The binder covered a largely helical surface on a putative transcriptional regulator from Mycolicibacterium brisbanense, where aromatic and aliphatic side chains lay among arginines and histidines. The outcomes described here rest on computed structures and interface predictions, with no measurement of binding behind them.

Target sequence: MSAYPGIVRAPIPDAGATLAAAMLPRVDELAQVLVDRIRDNIEVYRSDDVVPPDDLYTSCRTNLEFMIRHVAHEPWLDLDAPRQTGRRRAEQGVPLAMVQTAFRHSFACMWEMIVTEAARTDTGHRR

Starting minibinder: MDLEEFLKEIEKDPDKVFLFDEYFDKKMEEFEKAENLDDRSKLIKEIILLEAVAGVAEYAKEKKK

Here is the predicted structure of the unmutated complex.
Amino acid sequence: MSAYPGIVRAPIPDAGATLAAAMLPRVDELAQVLVDRIRDNIEVYRSDDVVPPDDLYTSCRTNLEFMIRHVAHEPWLDLDAPRQTGRRRAEQGVPLAMVQTAFRHSFACMWEMIVTEAARTDTGHRR
Amino acid sequence: MDLEEFLKEIEKDPDKVFLFDEYFDKKMEEFEKAENLDDRSKLIKEIILLEAVAGVAEYAKEKKK
Repeated sequence: MSAYPGIVRAPIPDAGATLAAAMLPRVDELAQVLVDRIRDNIEVYRSDDVVPPDDLYTSCRTNLEFMIRHVAHEPWLDLDAPRQTGRRRAEQGVPLAMVQTAFRHSFACMWEMIVTEAARTDTGHRR
Repeated sequence: MDLEEFLKEIEKDPDKVFLFDEYFDKKMEEFEKAENLDDRSKLIKEIILLEAVAGVAEYAKEKKK
């Protein structure tokens, strides 16, 4: 019995699942990038008394994983993570507009990684 | 009404959170039908924003009674 490495002639490979497999091992790194970006761009998030650093990191990581797994059609157990984050930021006194801005940064970080990973895999396979 | 207009309405009046369920249901329906990476990524942006706004709005409404 032989395996054909590198290529499975499945009817339609899922590019999202392939990219998610490349992104998930790096989610801790991406979460730290996102924490830094949020704090650099949104003043209320620079106050450690309002949103503690470990709180921000945990929510960043959880919401990034939420987006990555759902884009990839992978099961994710914490289906209400973004809503719980939003509620918690409101409890901490973060204005709605700033919560929205932070989540837009979250998506931008994920999208930038998607584009980077797609370019890497496409370049490696097509050039 | 697009997503940014909807979010601005909720920002002005959090009590309008009841409009959220209809809009969210439509976006989830679109997401379930989307199969390619680009479409799913654009829709997940809208979904995560809607969910976060819902959490904020529900807390604000609870504080007002």

The 65-residue binder made most of its contacts through its third helix, which ran from the target's W111 and H70, past F103, to R87 and A90. Each trial made replacements in the template, the best design up to that point, and was compared with it. Replaced residues always belong to the binder, and their contact partners to the target.

## Trial 1: E51R, V56E, E58F

Together, E51R, V56E and E58F gave a large predicted loss. The variant could not be placed reliably, so any explanation is inference. V56 had rested against the target's G86, A90, L96 and V99, an unlikely home for a carboxylate, and R51 would have brought positive charge near R83.

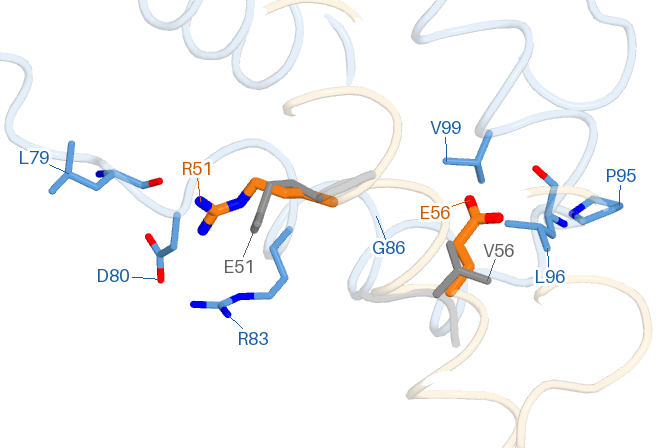
V56E and E51R laid onto the template's pose near target R83, L96 and V99, with old side chains gray, new ones orange and target residues blue. The close-ups each come from a single predicted structure, whose polar contacts are dashed; only those that persist from model to model count as bonds in the text.

## Trial 2: R40K, E51I, V56I

R40K, E51I and V56I left the prediction about level. Lysine gave up the arginine's hydrogen bonds to target H73 and the backbone of H70 and V71. I51 added packing against F66 and L79, perhaps compensating, while I56 kept valine's partners.

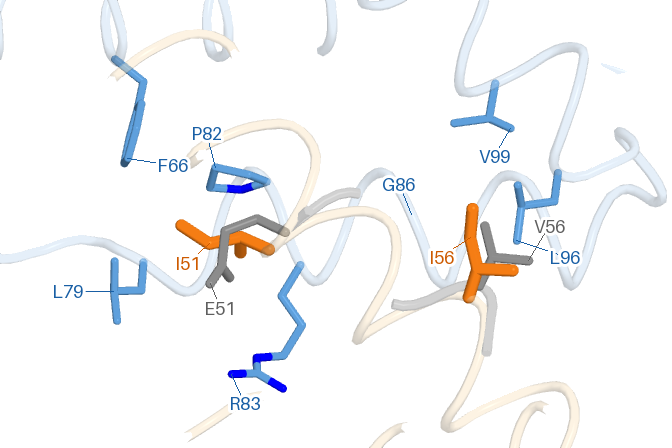
V56I and E51I with target F66, L79, L96 and V99.

## Trial 3: E35V, K45M

The predicted effect of E35V and K45M was neutral. Neither residue at loop position 35 engaged the target consistently. Methionine kept lysine's contact with target F107 and reached M110, but the binder's I44 lost touch with V71 and F107.

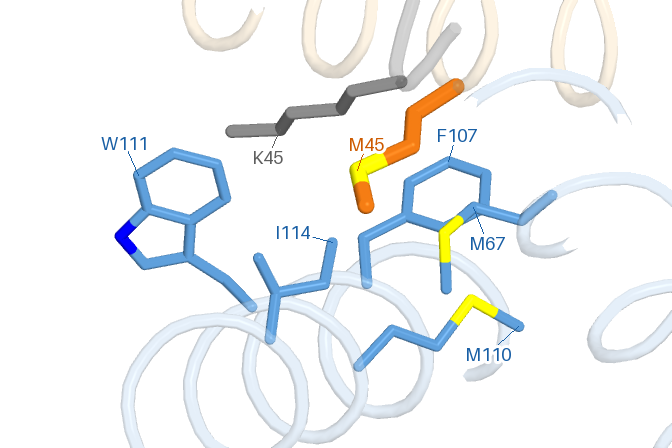
K45M beside target F107 and M110.

## Trial 4: S41F, K45Y

With S41F and K45Y, the design came out roughly even in the prediction. Serine had touched target W111, and phenylalanine also reached M67, F107, M110 and I114. Y45 added F103 and R104. The wider coverage brought no net benefit, and the binder's R40 lost its hydrogen bond to V71.

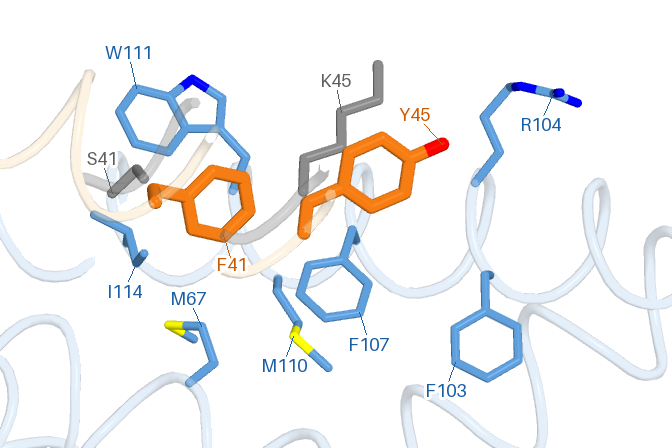
S41F and K45Y among target F103, F107, M110 and W111.

## Trial 5: L7K, G55T

L7K with G55T came out far behind in the prediction. K7 sat near the like charge of target R104. Glycine had only grazed R83, G86 and R87, whereas threonine met T85 and hydrogen-bonded to the P82 backbone. The binder shifted, possibly to accommodate the added side chain.

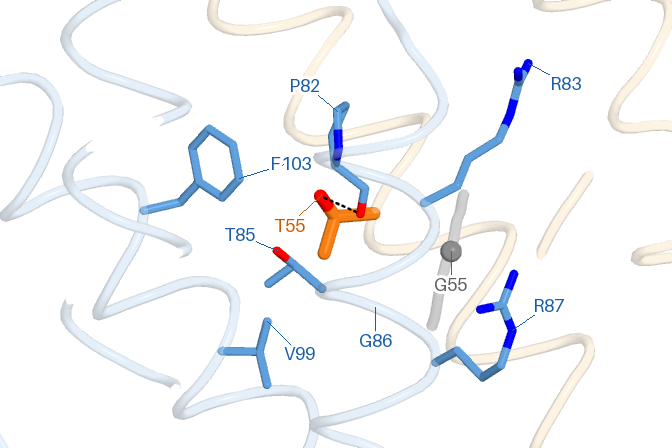
G55T near target P82, T85 and G86.

## Trial 6: E58F, E62F

A large predicted loss followed E58F and E62F, and no dependable binding arrangement emerged. E62 had formed a salt bridge with target R87, and E58 had lain near R83 and R87. Removing both acids probably left these arginines poorly complemented.

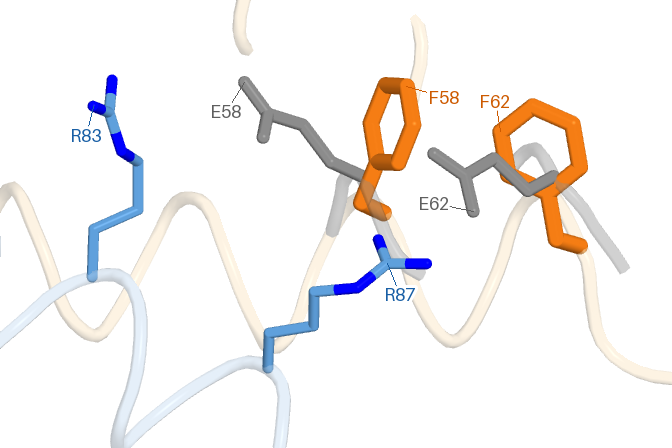
E58F and E62F overlaid on the template's pose beside target R83 and R87.

## Trial 7: E4I, E62Y

The predicted effect of E4I and E62Y was strongly negative, and the binder's placement became uncertain. Tyrosine could not supply the charge that had paired with target R87. That may explain the loss, although an acid near target R104 disappeared too.

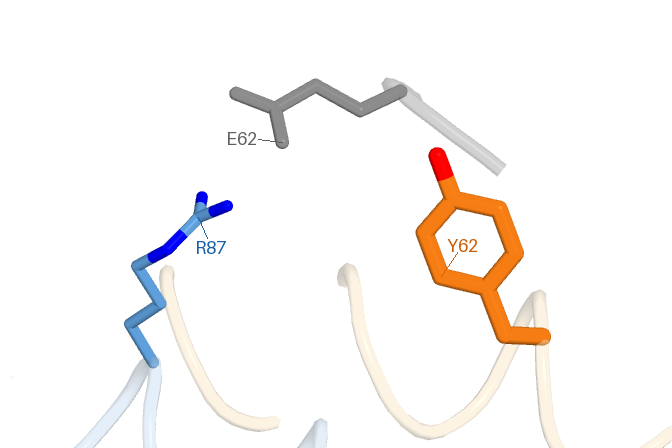
E62Y overlaid on the template's pose beside target R87.

## Trial 8: E11K, A34G

E11K and A34G put the design far behind in the prediction. E11 had leaned on target L96, while loop residue A34 had only brushed H73. With no trustworthy model of the new complex, these modest contacts did not explain the drop.

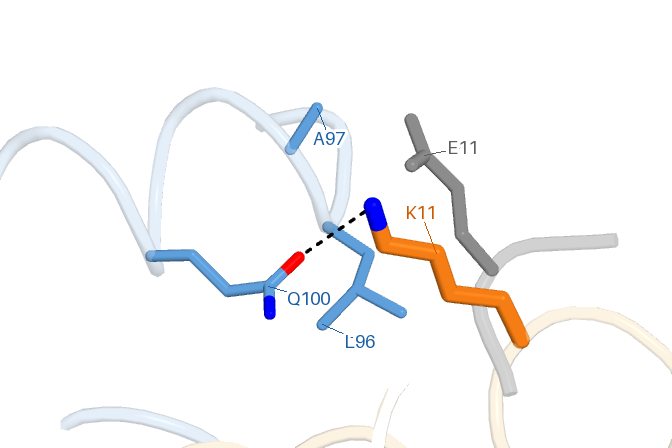
E11K with target L96, A97 and Q100.

## Trial 9: L7Q, L37S, V56I

Combining L7Q, L37S and V56I produced a predicted loss. Q7 gained a hydrogen bond to target Q100, and I56 kept the same neighbours. Serine exchanged leucine's packing against target L19 and I114 for hydrogen bonds to D14 and contact with G16, perhaps a poor return for lost hydrophobic burial.

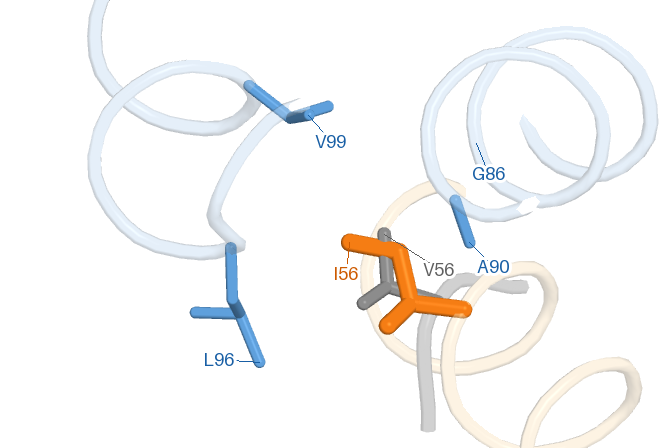
V56I against target G86, A90, L96 and V99.

## Trial 10: L49N, E51Y, Y59Q

For L49N, E51Y and Y59Q, the predicted loss was large. Y51 and Q59 retained their predecessors' partners. Leucine had lain against target Q100, F103 and R104, but asparagine scarcely reached Q100, making lost nonpolar packing at position 49 a plausible cause.

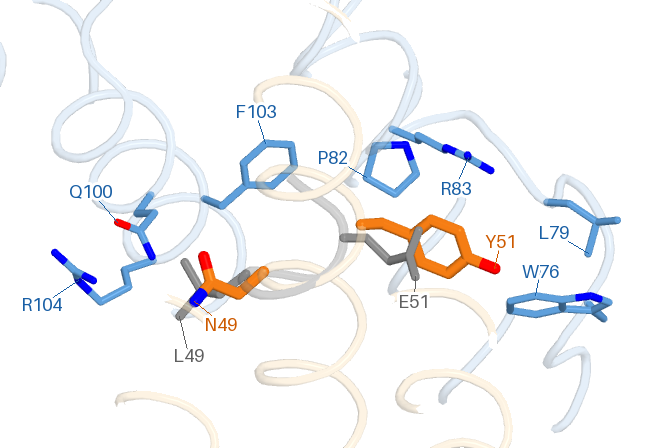
E51Y and L49N with target P82, R83, Q100 and F103.

## Trial 11: D38L, G55E

D38L and G55E had a negative predicted effect. L38 settled against target W111, and E55 lay along R83, G86 and R87, forming a salt bridge with the last. These added contacts did not account for the result, though fitting glutamate into glycine's space may have carried a cost.

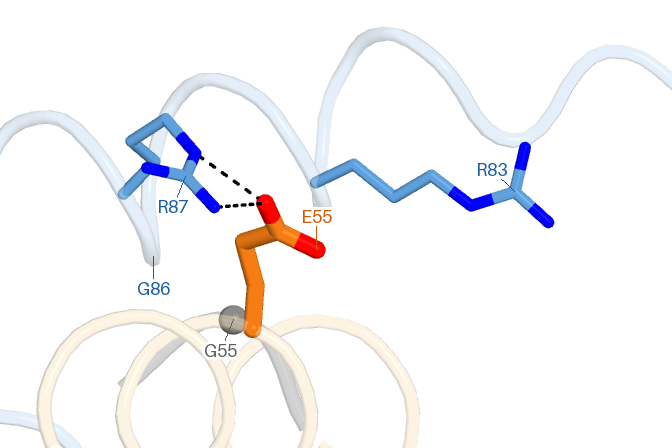
G55E beside target R83, G86 and R87.

## Trial 12: E51L, V56A

E51L and V56A came out ahead in the prediction. Leucine kept glutamate's contacts with target P82 and R83 and added F66, which the binder's I44 and I48 now touched too. Alanine only skimmed the surface that valine had occupied. A better hydrophobic fit around F66 may have helped, though neither replacement was tested alone. Both entered the template.

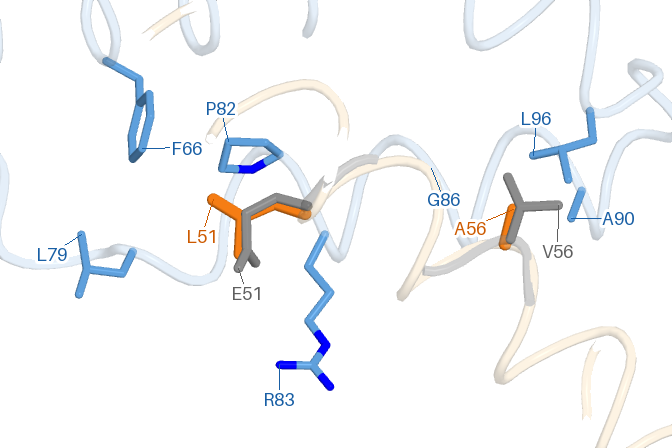
V56A and E51L with target F66, P82, G86 and L96.

## Trial 13: S41A, I44V, A60Y

S41A, I44V and A60Y brought a large predicted gain. Where alanine had made no lasting contact, Y60 lay against target A90 and L96 and hydrogen-bonded to the V94 backbone, a combination suited to tyrosine's ring and hydroxyl. A41 kept F107 and W111, while the smaller V44 retained M67, H70 and V71 but released F66 and F107. The contributions could not be separated, and all three were carried into the template.

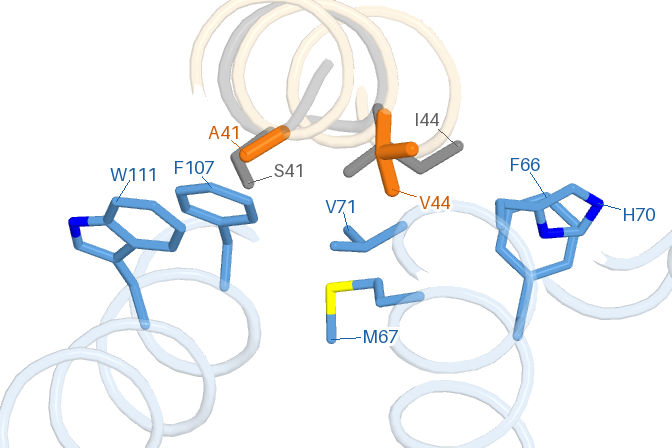
I44V and S41A with target M67, H70, V71 and W111.

## Trial 14: G55Q, Y59H

The design carrying G55Q and Y59H fell far behind in the prediction. The binder moved, with Q55 reaching target P82, T85 and V99, and H59 leaving tyrosine's partners R87 and E91 for contacts including L96 and the V94 backbone. As in trial 5, bulk at position 55 may have displaced the helix.

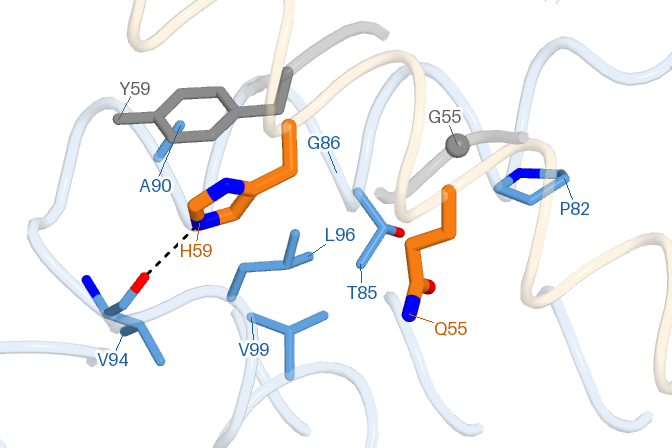
Y59H and G55Q near target T85, V94 and L96, with the old binder laid onto the new pose.

## Trial 15: F20D, K45W, L49E

F20D, K45W and L49E were strongly negative in their predicted effect. W45 spread over target F103, S106, F107 and M110, and E49 formed a salt bridge with R104. However, position 49 lost F103 and position 20 lost R83, suggesting that the new contacts could not replace the original packing.

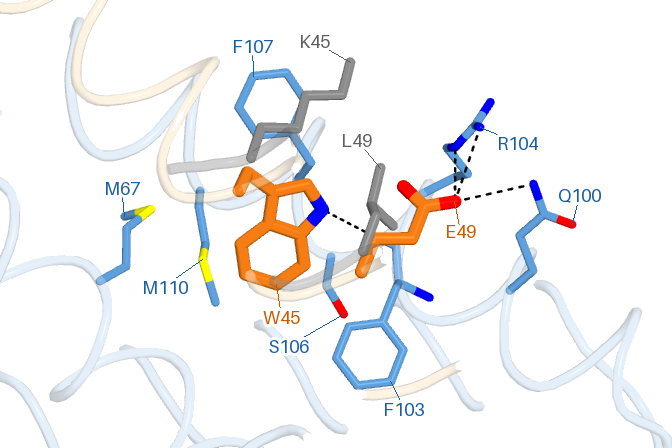
K45W and L49E with target F103, R104 and F107.

## Trial 16: L7T, E62Q

A predicted loss came with L7T and E62Q. Threonine still hydrogen-bonded to target Q100 and added packing against L96, although the binder's E11 lost its own bond to Q100. Glutamine reduced the R87 salt bridge to a hydrogen bond, again suggesting that charge mattered at position 62.

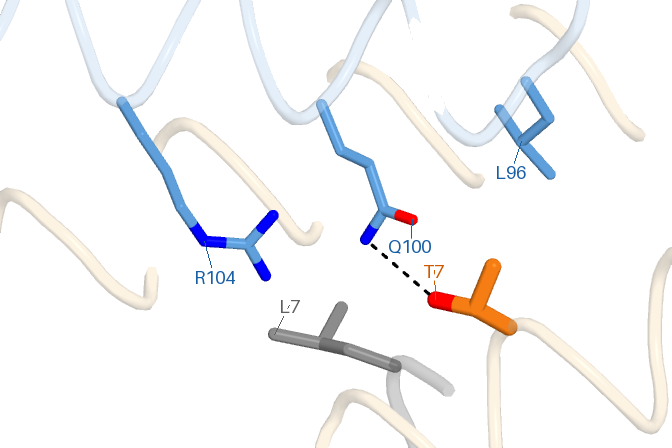
L7T near target L96, Q100 and R104.

## Trial 17: R40I, A56V, E58Y

R40I, A56V and E58Y finished far behind the template in the prediction. I40 touched target V71 and H73 but lacked arginine's salt bridge to target D14 and hydrogen bond to V71. Y58 lost the salt bridge to R83, while V56 added A90. The missing charge pairs offered the likeliest explanation.

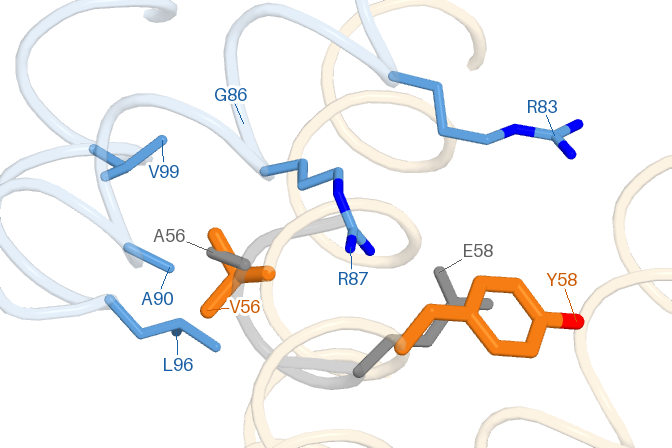
A56V and E58Y with target R83, A90 and L96.

## Trial 18: D38W, L51Y, G55E

The prediction showed a large loss for D38W, L51Y and G55E. W38 found hydrophobic contacts around target W111 and I114, and E55 again paired with R87. Tyrosine gained L79 but gave up leucine's F66 and P82. That trade, or crowding at position 55, may have outweighed the additions.

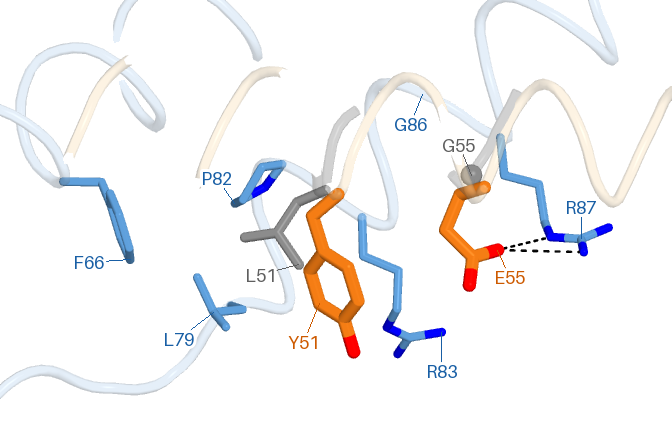
L51Y and G55E with target F66, L79, P82 and R87.

## Trial 19: E11Q, L51V, A57L

E11Q, L51V and A57L had a sharply negative predicted effect. Q11 kept target L96 and Q100 but lost A97, and position 57 remained marginal. The shorter V51 touched L79 instead of F66, possibly loosening the fit, and the binder's R40 lost its salt bridge to target D14.

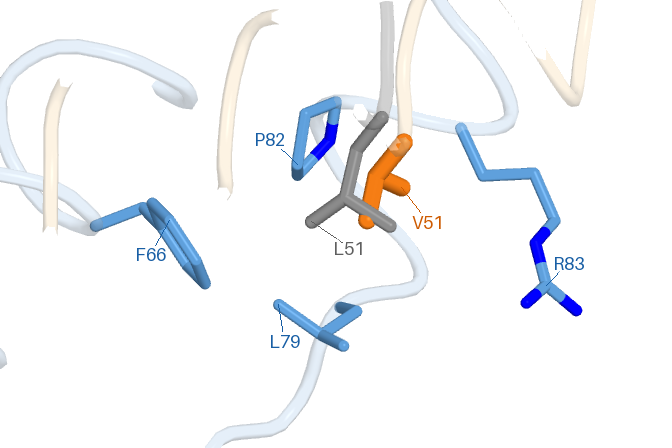
L51V among target F66, L79, P82 and R83.

## The resulting design and the target's preferences

The best design came from trial 13. It carried S41A, I44V, E51L, V56A and A60Y, and came out far ahead of the start, with a confidently predicted interface.

Final sequence: MDLEEFLKEIEKDPDKVFLFDEYFDKKMEEFEKAENLDDRAKLVKEIILLLAVAGAAEYYKEKKK

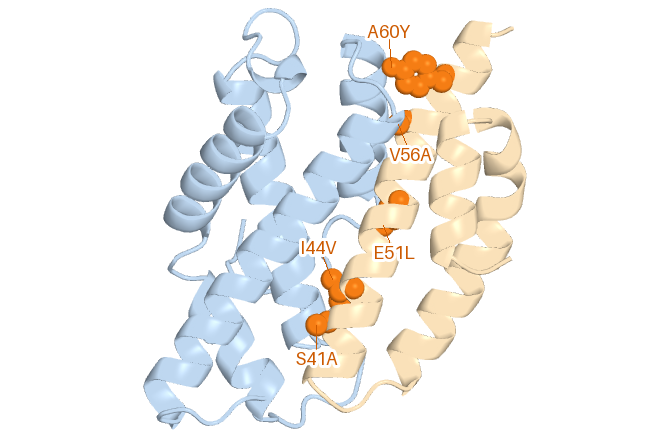
The final complex, with the target pale blue, the binder pale orange and side chains that differ from the start as orange spheres.

The predictions favored a nonpolar face on the binder's third helix: L37 and A41 by target W111, V44 by M67 and V71, I48, L49 and A52 around F103, L51 reaching F66, and V53 and A56 by L96. Tyrosines at 59 and 60 covered target A90. Charged binder residues flanked this face, with R40 pairing with target D14, and E4, E58 and E62 with R104, R83 and R87, respectively.

Because replacements always came in groups, preferences at single positions remain inferences. The predictions favored keeping glycine at binder position 55, leucine at 49 and glutamate at 11 and 62, since every variant that altered them fell behind. They also argued against tyrosine at 51, charge at 56, and enlarging side chains at 38, 41 or 45 merely to touch more of the target.